Student: The target is a lysozyme from Bacteroidales, with this sequence: MRTTTGTKNKIKQFEGLRLEAYVCAAGVCTIGYGHTTSVKPGDVITEAQADAFFESDIRAVENQVNALPLHLGQYQFDAVVSFCFNVGIGKFKKSTLYKKIRADAYDSSIPAEFKKWIYGGGKILPGLVIRREWEAKRYQGLTI

The starting minibinder is: MSEEERKKVRKELAKALEEFEKEVKKFKKKNPGEDAIPHYEEVEKEFPKLYKAMDRVVELLSKLQ

Predicted complex (target, then binder):
């Protein structure tokens, strides 16, 4: 299964675009739409290169989610891909969110589990509140 | 939602955030160096007040969306 174009555009909005490499709070060199692979300080890219990195990175996340023992509809898949793109597949696989989705993809408590993932850098991050709210709605087939 | 109702929710949110931060400090004392709040079932059971406070914060934030 692949992520819809509309969801890819939302993920780009949530990640934001940086054309010059920067070091995030975790000490990871980052560029483009949250791209970290082989990034060095001083790297500069074009928007076209950022888009190419994004398509490669989203495909990797799609492959990781598709390899899990889940039975997802398109909207549910889109929400999970957006979540994993942000937090990483490793944290997702350990989460109560994953446990509930694997047990019953239509468990009514799943939207609330998305919404809990809002703490970073020692505080609640408003950008994550917005993103998790969107992901929870997307999972239910409710779009913005 | 009326502006009056929104103000009431924001007041409740401020109170819920204070309780949440109090419980985060307790969690960090027992887990020094931890910058994340893990959403794993076993941790959630170990720190019920923390996750109850977080649930309240999330509920109030959703009303403001």
């Amino acid at each position: 299964m692949r992520t819809t174009t509309g969801t890819k555009n939302k993920i780009k909005q949530f990640e934001g675009l940086r054309l010059e490499a920067y070091v995030c709070a975790a000490g990871v060199c980052t560029i483009g739409y949250g791209h970290t692979t082989s990034v060095k300080p001083g790297d500069v890219i074009t928007e076209a290169q950022a888009d190419a990195f994004f398509e490669s990175d989203i495909r990797a996340v799609e492959n990781q989610v598709n390899a899990l023992p889940l039975h997802l509809g398109q909207y549910q898949f889109d929400a999970v891909v957006s979540f994993c793109f942000n937090v990483g597949i490793g944290k997702f696989k350990k989460s109560t969110l994953y446990k509930k989705i694997r047990a019953d993809a239509y468990d009514s408590s799943i939207p609330a589990e998305f919404k809990k993932w809002i703490y970073g850098g020692g505080k609640i991050l408003p950008g994550l509140v917005i993103r998790r709210e969107w992901e929870a709605k997307r999972y239910q087939g409710l779009t913005i | 939602m009326s502006e009056e109702e929104r103000k009431k929710v924001r007041k409740e949110l401020a109170k819920a955030l204070e309780e949440f931060e109090k419980e985060v400090k307790k969690f960090k004392k027992k887990n020094p160096g931890e910058d994340a709040i893990p959403h794993y079932e076993e941790v959630e059971k170990e720190f019920p007040k923390l996750y109850k406070a977080m649930d309240r914060v999330v509920e109030l934030l959703s009303k403001l969306q």

All structures here are modeled, and the effects on binding are estimates that no experiment has tested.

The first round is Y40R. The binder's loop residue Tyr40 rests against the target's Lys94 and Ser95. Does the variant outperform the starting design at binding?

Tutor: No, it is predicted to underperform badly, so the start remains the incumbent, the design to beat. The variant has no reliable placement on the target. Possibly a positive arginine is unwelcome beside Lys94, whose hydrocarbon stem can lie against a ring.

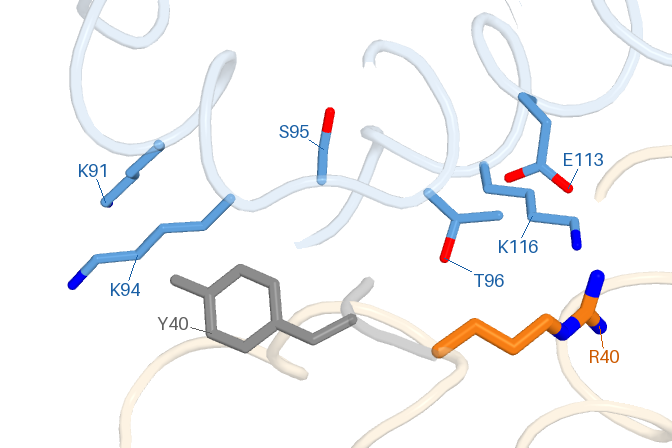
Y40R laid onto the earlier pose, with the old side chain gray, the new one orange and target residues, including Lys94 and Ser95, blue. Dashes in these pictures mark polar contacts in a single prediction; the discussion ignores those that don't recur across predictions.

Student: In the same loop, His39 touches target Lys116 and Trp117, and hydrogen bonds to Thr96 and the Lys116 backbone. In what direction, if any, would H39D move binding?

Tutor: Sharply downward, by prediction, with no dependable bound structure. Aspartate is probably too small and too charged to replace a ring against Trp117.

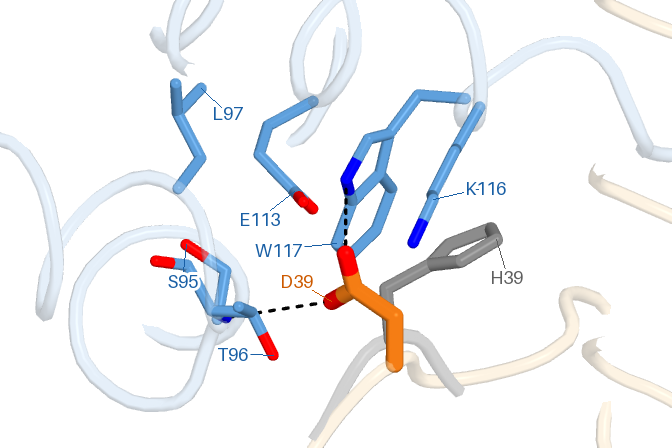
H39D with target residues including Thr96, Lys116 and Trp117.

Student: Asp55, in the binder's third helix, forms a salt bridge with target Lys116. Assuming D55Q were built, would it beat the incumbent at binding?

Tutor: Probably not; it is expected to fall far short. Its contacts are uncertain, but neutral glutamine cannot form a salt bridge, which suggests that the charge pairing matters.

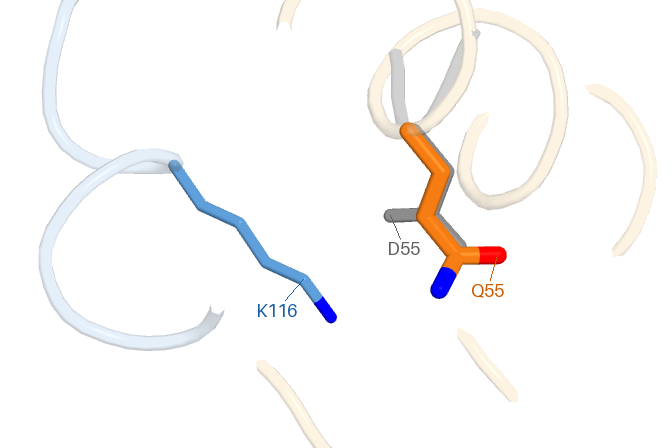
D55Q laid onto the earlier pose, beside target Lys116.

Student: Phe20, in the binder's first helix, lies against target Tyr119 and Ile124. Does F20Y outperform the incumbent?

Tutor: No, its predicted binding is much worse, and no convincing complex emerges. Tyrosine adds only a hydroxyl, so this largely nonpolar spot may lack the room or a hydrogen bonding partner for it.

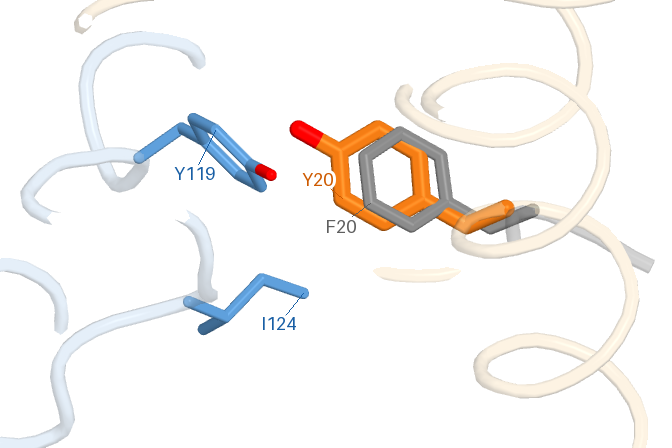
F20Y with target Tyr119 and Ile124.

Student: H39F returns to the binder's histidine beside target Thr96, Lys116 and Trp117. Which way, if any, would binding move?

Tutor: Upward in the predictions, and this variant becomes the incumbent. Phe39 keeps the backbone-to-backbone bond with Thr96 and the packing against Lys116 and Trp117, while giving up histidine's other hydrogen bonds. A larger, more hydrophobic ring seems to be worth more than those bonds. Elsewhere, binder Asp35 gains a backbone bond to target Gly121 and binder Pro38 meets Trp117, though binder Lys28 loses its hydrogen bond to target Tyr119.

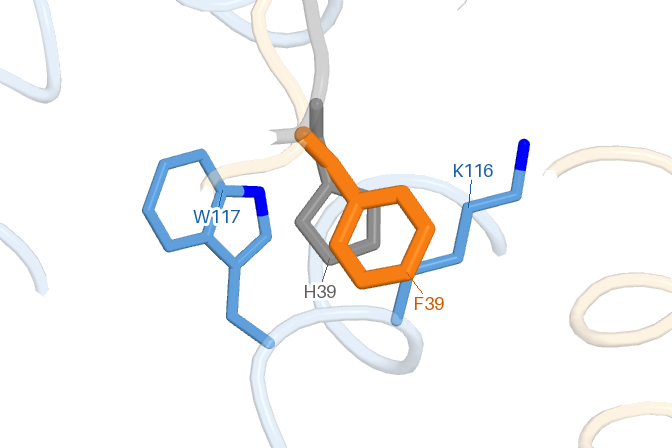
H39F with target Lys116 and Trp117.

Student: With Phe39 carried forward, D55E lengthens the binder acid that pairs with target Lys116. If built, would it beat the incumbent?

Tutor: Probably not; its computed binding falls short. Glu55 keeps the salt bridge and leans on Lys116, but also comes near the target's Glu113. Repulsion between those acids may be the cost. Together with D55Q, this suggests the position needs both a negative charge and a short reach.

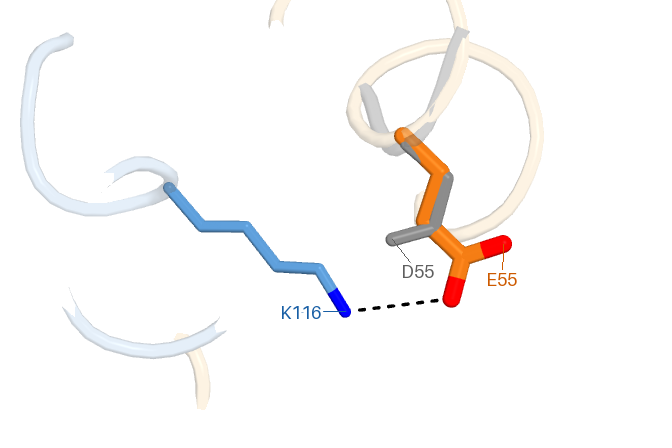
D55E beside target Lys116.

Student: Leu61, in the binder's third helix, contacts target Val129. Does L61R outperform the incumbent at binding?

Tutor: No, they are predicted to perform alike, so leucine stays. Arg61 only grazes target Ile124 and Val129. Binder Val58 gains contact with target Ala112, while binder Glu41 loses a hydrogen bond to target Thr96 and binder Tyr51 its packing against target Lys116. The changes may offset one another, or leucine's contact may count for little.

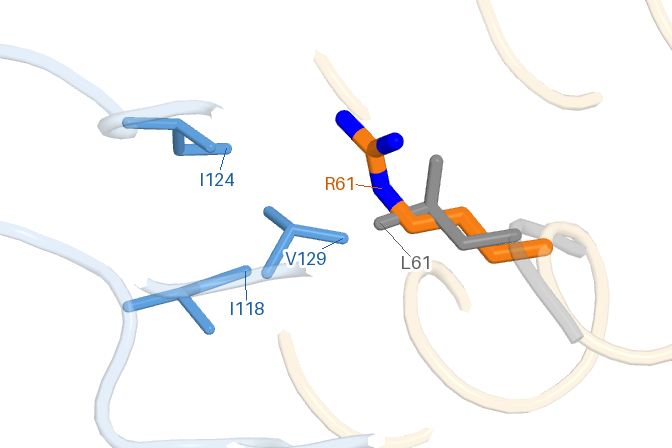
L61R with target Ile118, Ile124 and Val129.

Student: L61F puts a ring in place of that same leucine on target Val129. In what direction, if any, would binding go?

Tutor: Downward, according to the modeling. Phe61 leaves Val129 and merely brushes target Ile118, and binder Pro38 loses contact with target Trp117. Since arginine is tolerated, a rigid ring may simply be harder to accommodate than a flexible chain.

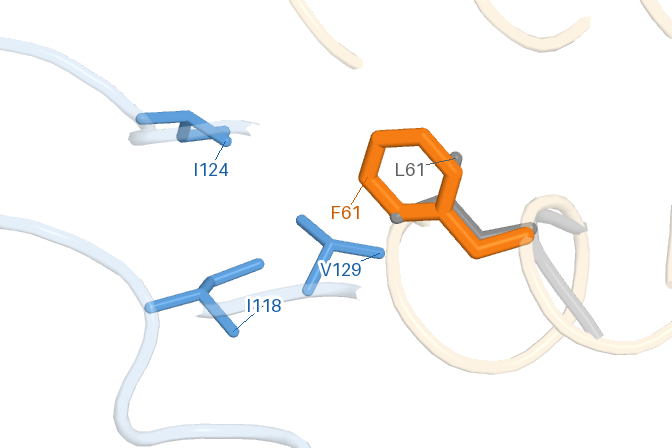
L61F with target Ile118, Ile124 and Val129.

Student: F39K replaces the binder's loop ring that sits against target Lys116 and Trp117. Assuming it were made, would it beat the incumbent?

Tutor: Probably not; predicted binding drops steeply, with no trustworthy pose to inspect. Lysine removes the aromatic surface and would bring a positive charge near Lys116, and either could hurt.

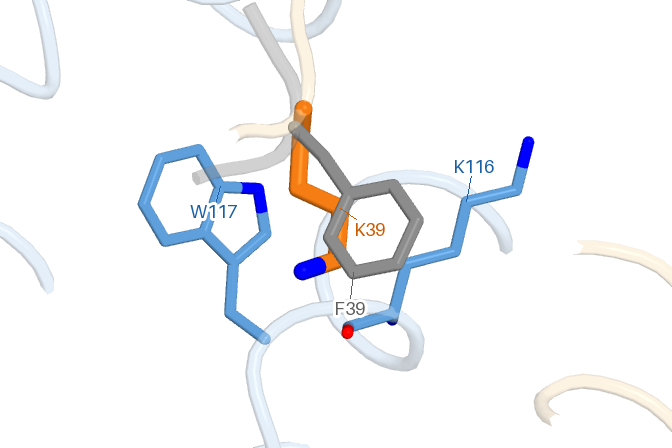
F39K with target Lys116 and Trp117.

Student: Met54, in the binder's third helix, nestles against target Lys116 and Ile118. Does the M54H substitution outperform the incumbent?

Tutor: No, it is computed to underperform by a wide margin, and its placement is unresolved. Methionine is flexible and nonpolar, so it plausibly molds to Ile118 and the stem of Lys116 in a way that a stiff, polar ring cannot.

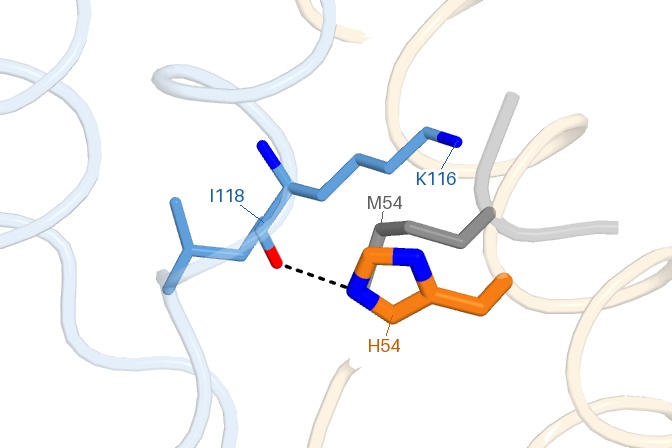
M54H with target Lys116 and Ile118.

Student: Val24, in the binder's first helix, touches target Tyr119. How, if at all, would V24L shift binding?

Tutor: Downward, the prediction says. Leu24 still touches Tyr119, but binder Phe20 loses target Ile124, and binder Asp35 loses its backbone bond to target Gly122. The longer side chain may nudge these neighboring contacts apart.

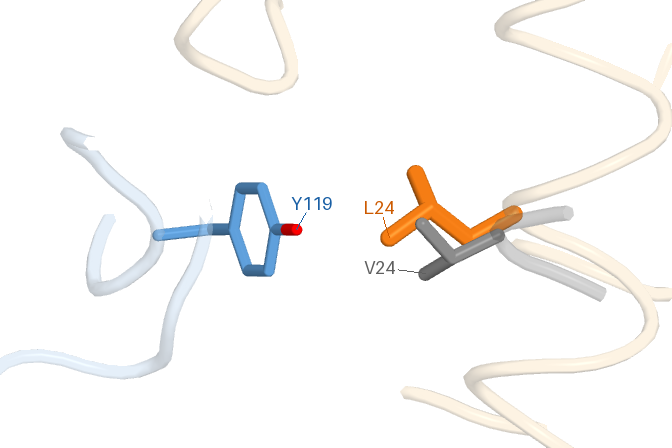
V24L beside target Tyr119.

Student: The binder's loop residue Pro38 rests on target Trp117. Were P38F built, would it beat the incumbent at binding?

Tutor: Most likely, yes, and the predicted gain is large. The new incumbent carries both Phe38 and Phe39. Phe38 reaches target Lys91 as well as Trp117. Binder Ile37 gains a backbone bond with target Tyr119, binder Asp55 settles against target Lys116, and binder Ser62 hydrogen bonds to target Glu133. The ring probably covers more surface, and removing proline may also free the loop to align with the target's backbone.

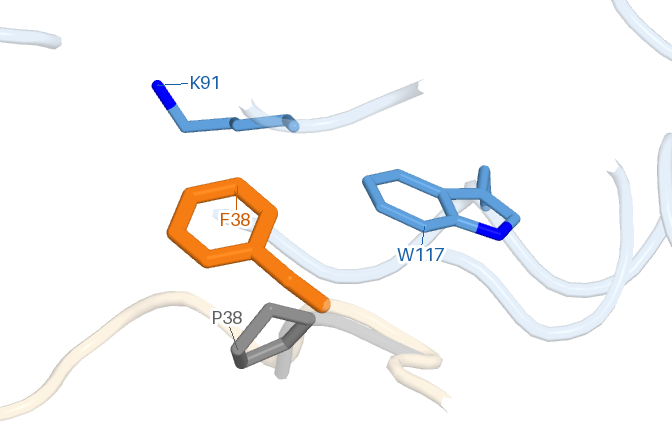
P38F with target Lys91 and Trp117.

Student: On that background, F20I changes the first-helix ring that spans target Tyr119 and Ile124. Does it outperform the incumbent?

Tutor: No, modeled binding is far weaker. Ile20 keeps Tyr119 but misses Ile124, and binder Glu41, Glu44 and Ser62 lose hydrogen bonds to target Lys94, Thr96 and Glu133, respectively. Taken with F20Y, this points to a need for phenylalanine's reach without a polar tip.

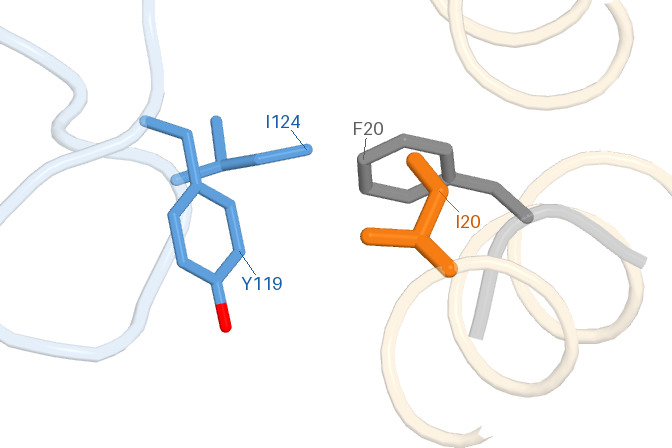
F20I with target Tyr119 and Ile124.

Student: Asp35, in the binder's loop, touches target Gly121 and makes backbone bonds with it and Gly122. In what direction, if any, would D35N move binding?

Tutor: In neither; predicted binding stays put, and aspartate is kept. Asn35 makes the same contacts. Those hydrogen bonds join backbone to backbone, which likely explains why the side chain's charge is dispensable.

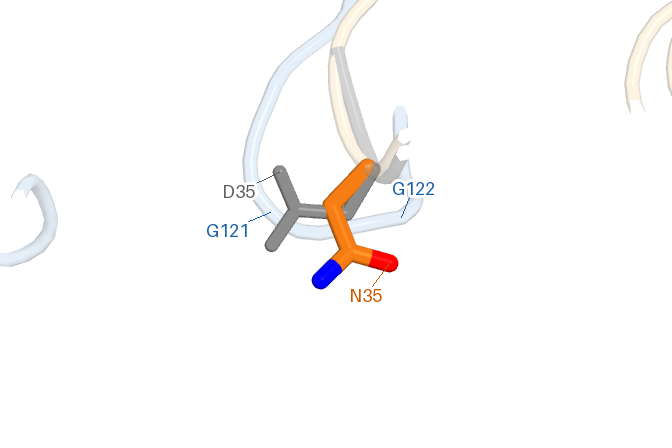
D35N with target Gly121 and Gly122.

Student: Lys28, in the binder's first helix, now only skims target Tyr119 and Gly122. Assuming K28Q were built, would it beat the incumbent?

Tutor: Probably not; they are expected to be about even, so lysine remains. Gln28 makes only faint contact with Tyr119. At the rim of the interface, neither side chain seems to contribute much.

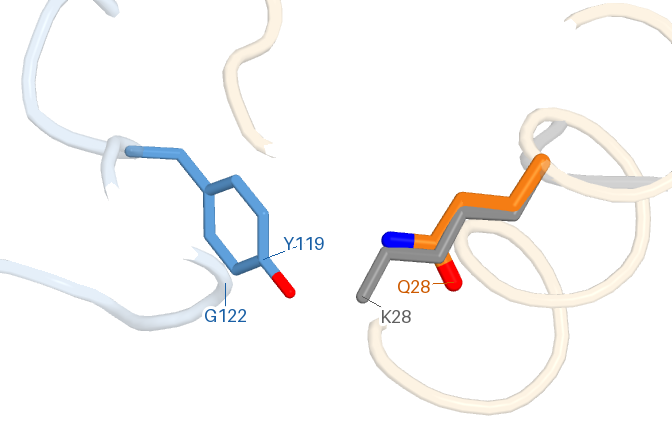
K28Q with target Tyr119 and Gly122.

Student: The binder's loop residue Ala36 lightly touches target Tyr119 and Gly120. Does A36P outperform the incumbent at binding?

Tutor: No, it is predicted to underperform severely. Pro36 and its neighbor Asp35 both press against Tyr119, but Asp35 loses its backbone bonds to target Gly121 and Gly122. Proline restricts backbone shape and probably pulls the loop out of register. A residue with little contact can still matter by positioning its neighbors.

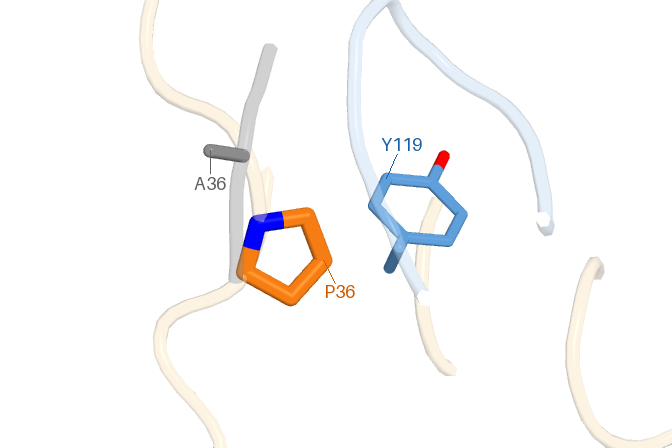
A36P beside target Tyr119, with the old binder laid onto the new pose.

Student: F39E puts an acid where the binder's ring meets target Lys116 and Trp117. Which way, if any, would that take binding?

Tutor: Far downward, as computed, and no credible bound arrangement appears. One might expect glutamate to pair with Lys116, but aspartate, lysine and glutamate all fare poorly here. The likely requirement is an uncharged ring, which histidine can supply and phenylalanine supplies better.

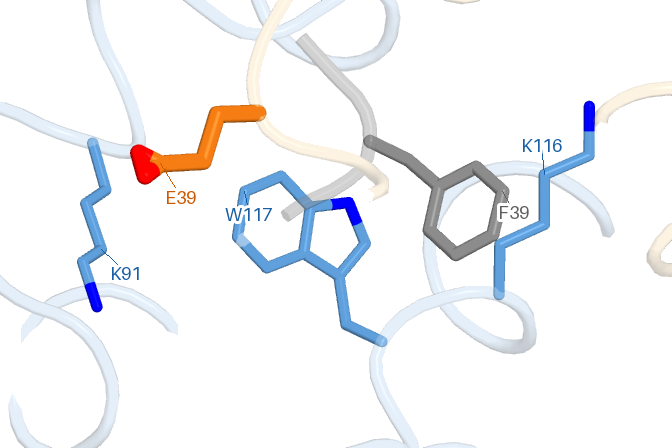
F39E with target Lys91, Lys116 and Trp117.

Student: Binder Phe38 lies across target Lys91 and Trp117. If F38L were built, would it beat the incumbent?

Tutor: Probably not; it is predicted to fall short. Leu38 touches the same two residues, so the contacts alone don't explain the drop. A flat aromatic face may fit them more closely than a branched chain.

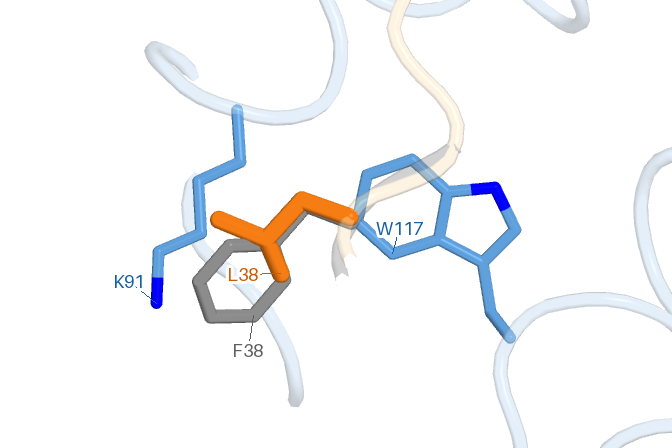
F38L with target Lys91 and Trp117.

Student: Which design comes out best overall?

Tutor: The one carrying H39F and P38F, which is predicted to bind far better than the start and has a confidently modeled interface. Its sequence is: MSEEERKKVRKELAKALEEFEKEVKKFKKKNPGEDAIFFYEEVEKEFPKLYKAMDRVVELLSKLQ

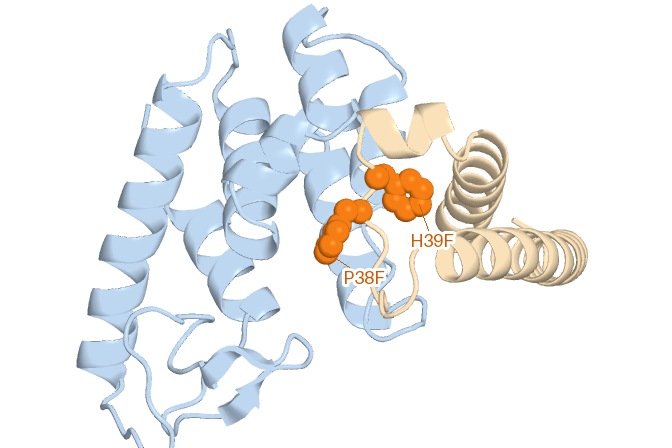
The whole final complex, with the target pale blue, the binder pale orange and the side chains that differ from the start as orange spheres.

Student: What does this target want from a binder?

Tutor: The predictions favor aromatic, nonpolar side chains at binder positions 38 and 39, covering target Trp117 and the nearby Lys91 and Lys116. They also favor a loop shaped to make backbone bonds with target Lys94, Thr96, Tyr119, Gly121 and Gly122.

On the binder's helices, they favor phenylalanine at 20 against target Tyr119 and Ile124, compact valine at 24, pliable methionine at 54, and a short acid at 55 paired with target Lys116. Binder positions 28 and 35 tolerate a neutral amide, and 61 tolerates arginine, all without predicted gain.

The binder substitutions they disfavor are either charge at 39, arginine at 40, proline at 36, leucine in place of the ring at 38, a hydroxyl or shorter reach at 20, extra bulk at 24, a polar ring at 54, a longer or neutral residue at 55, and phenylalanine at 61.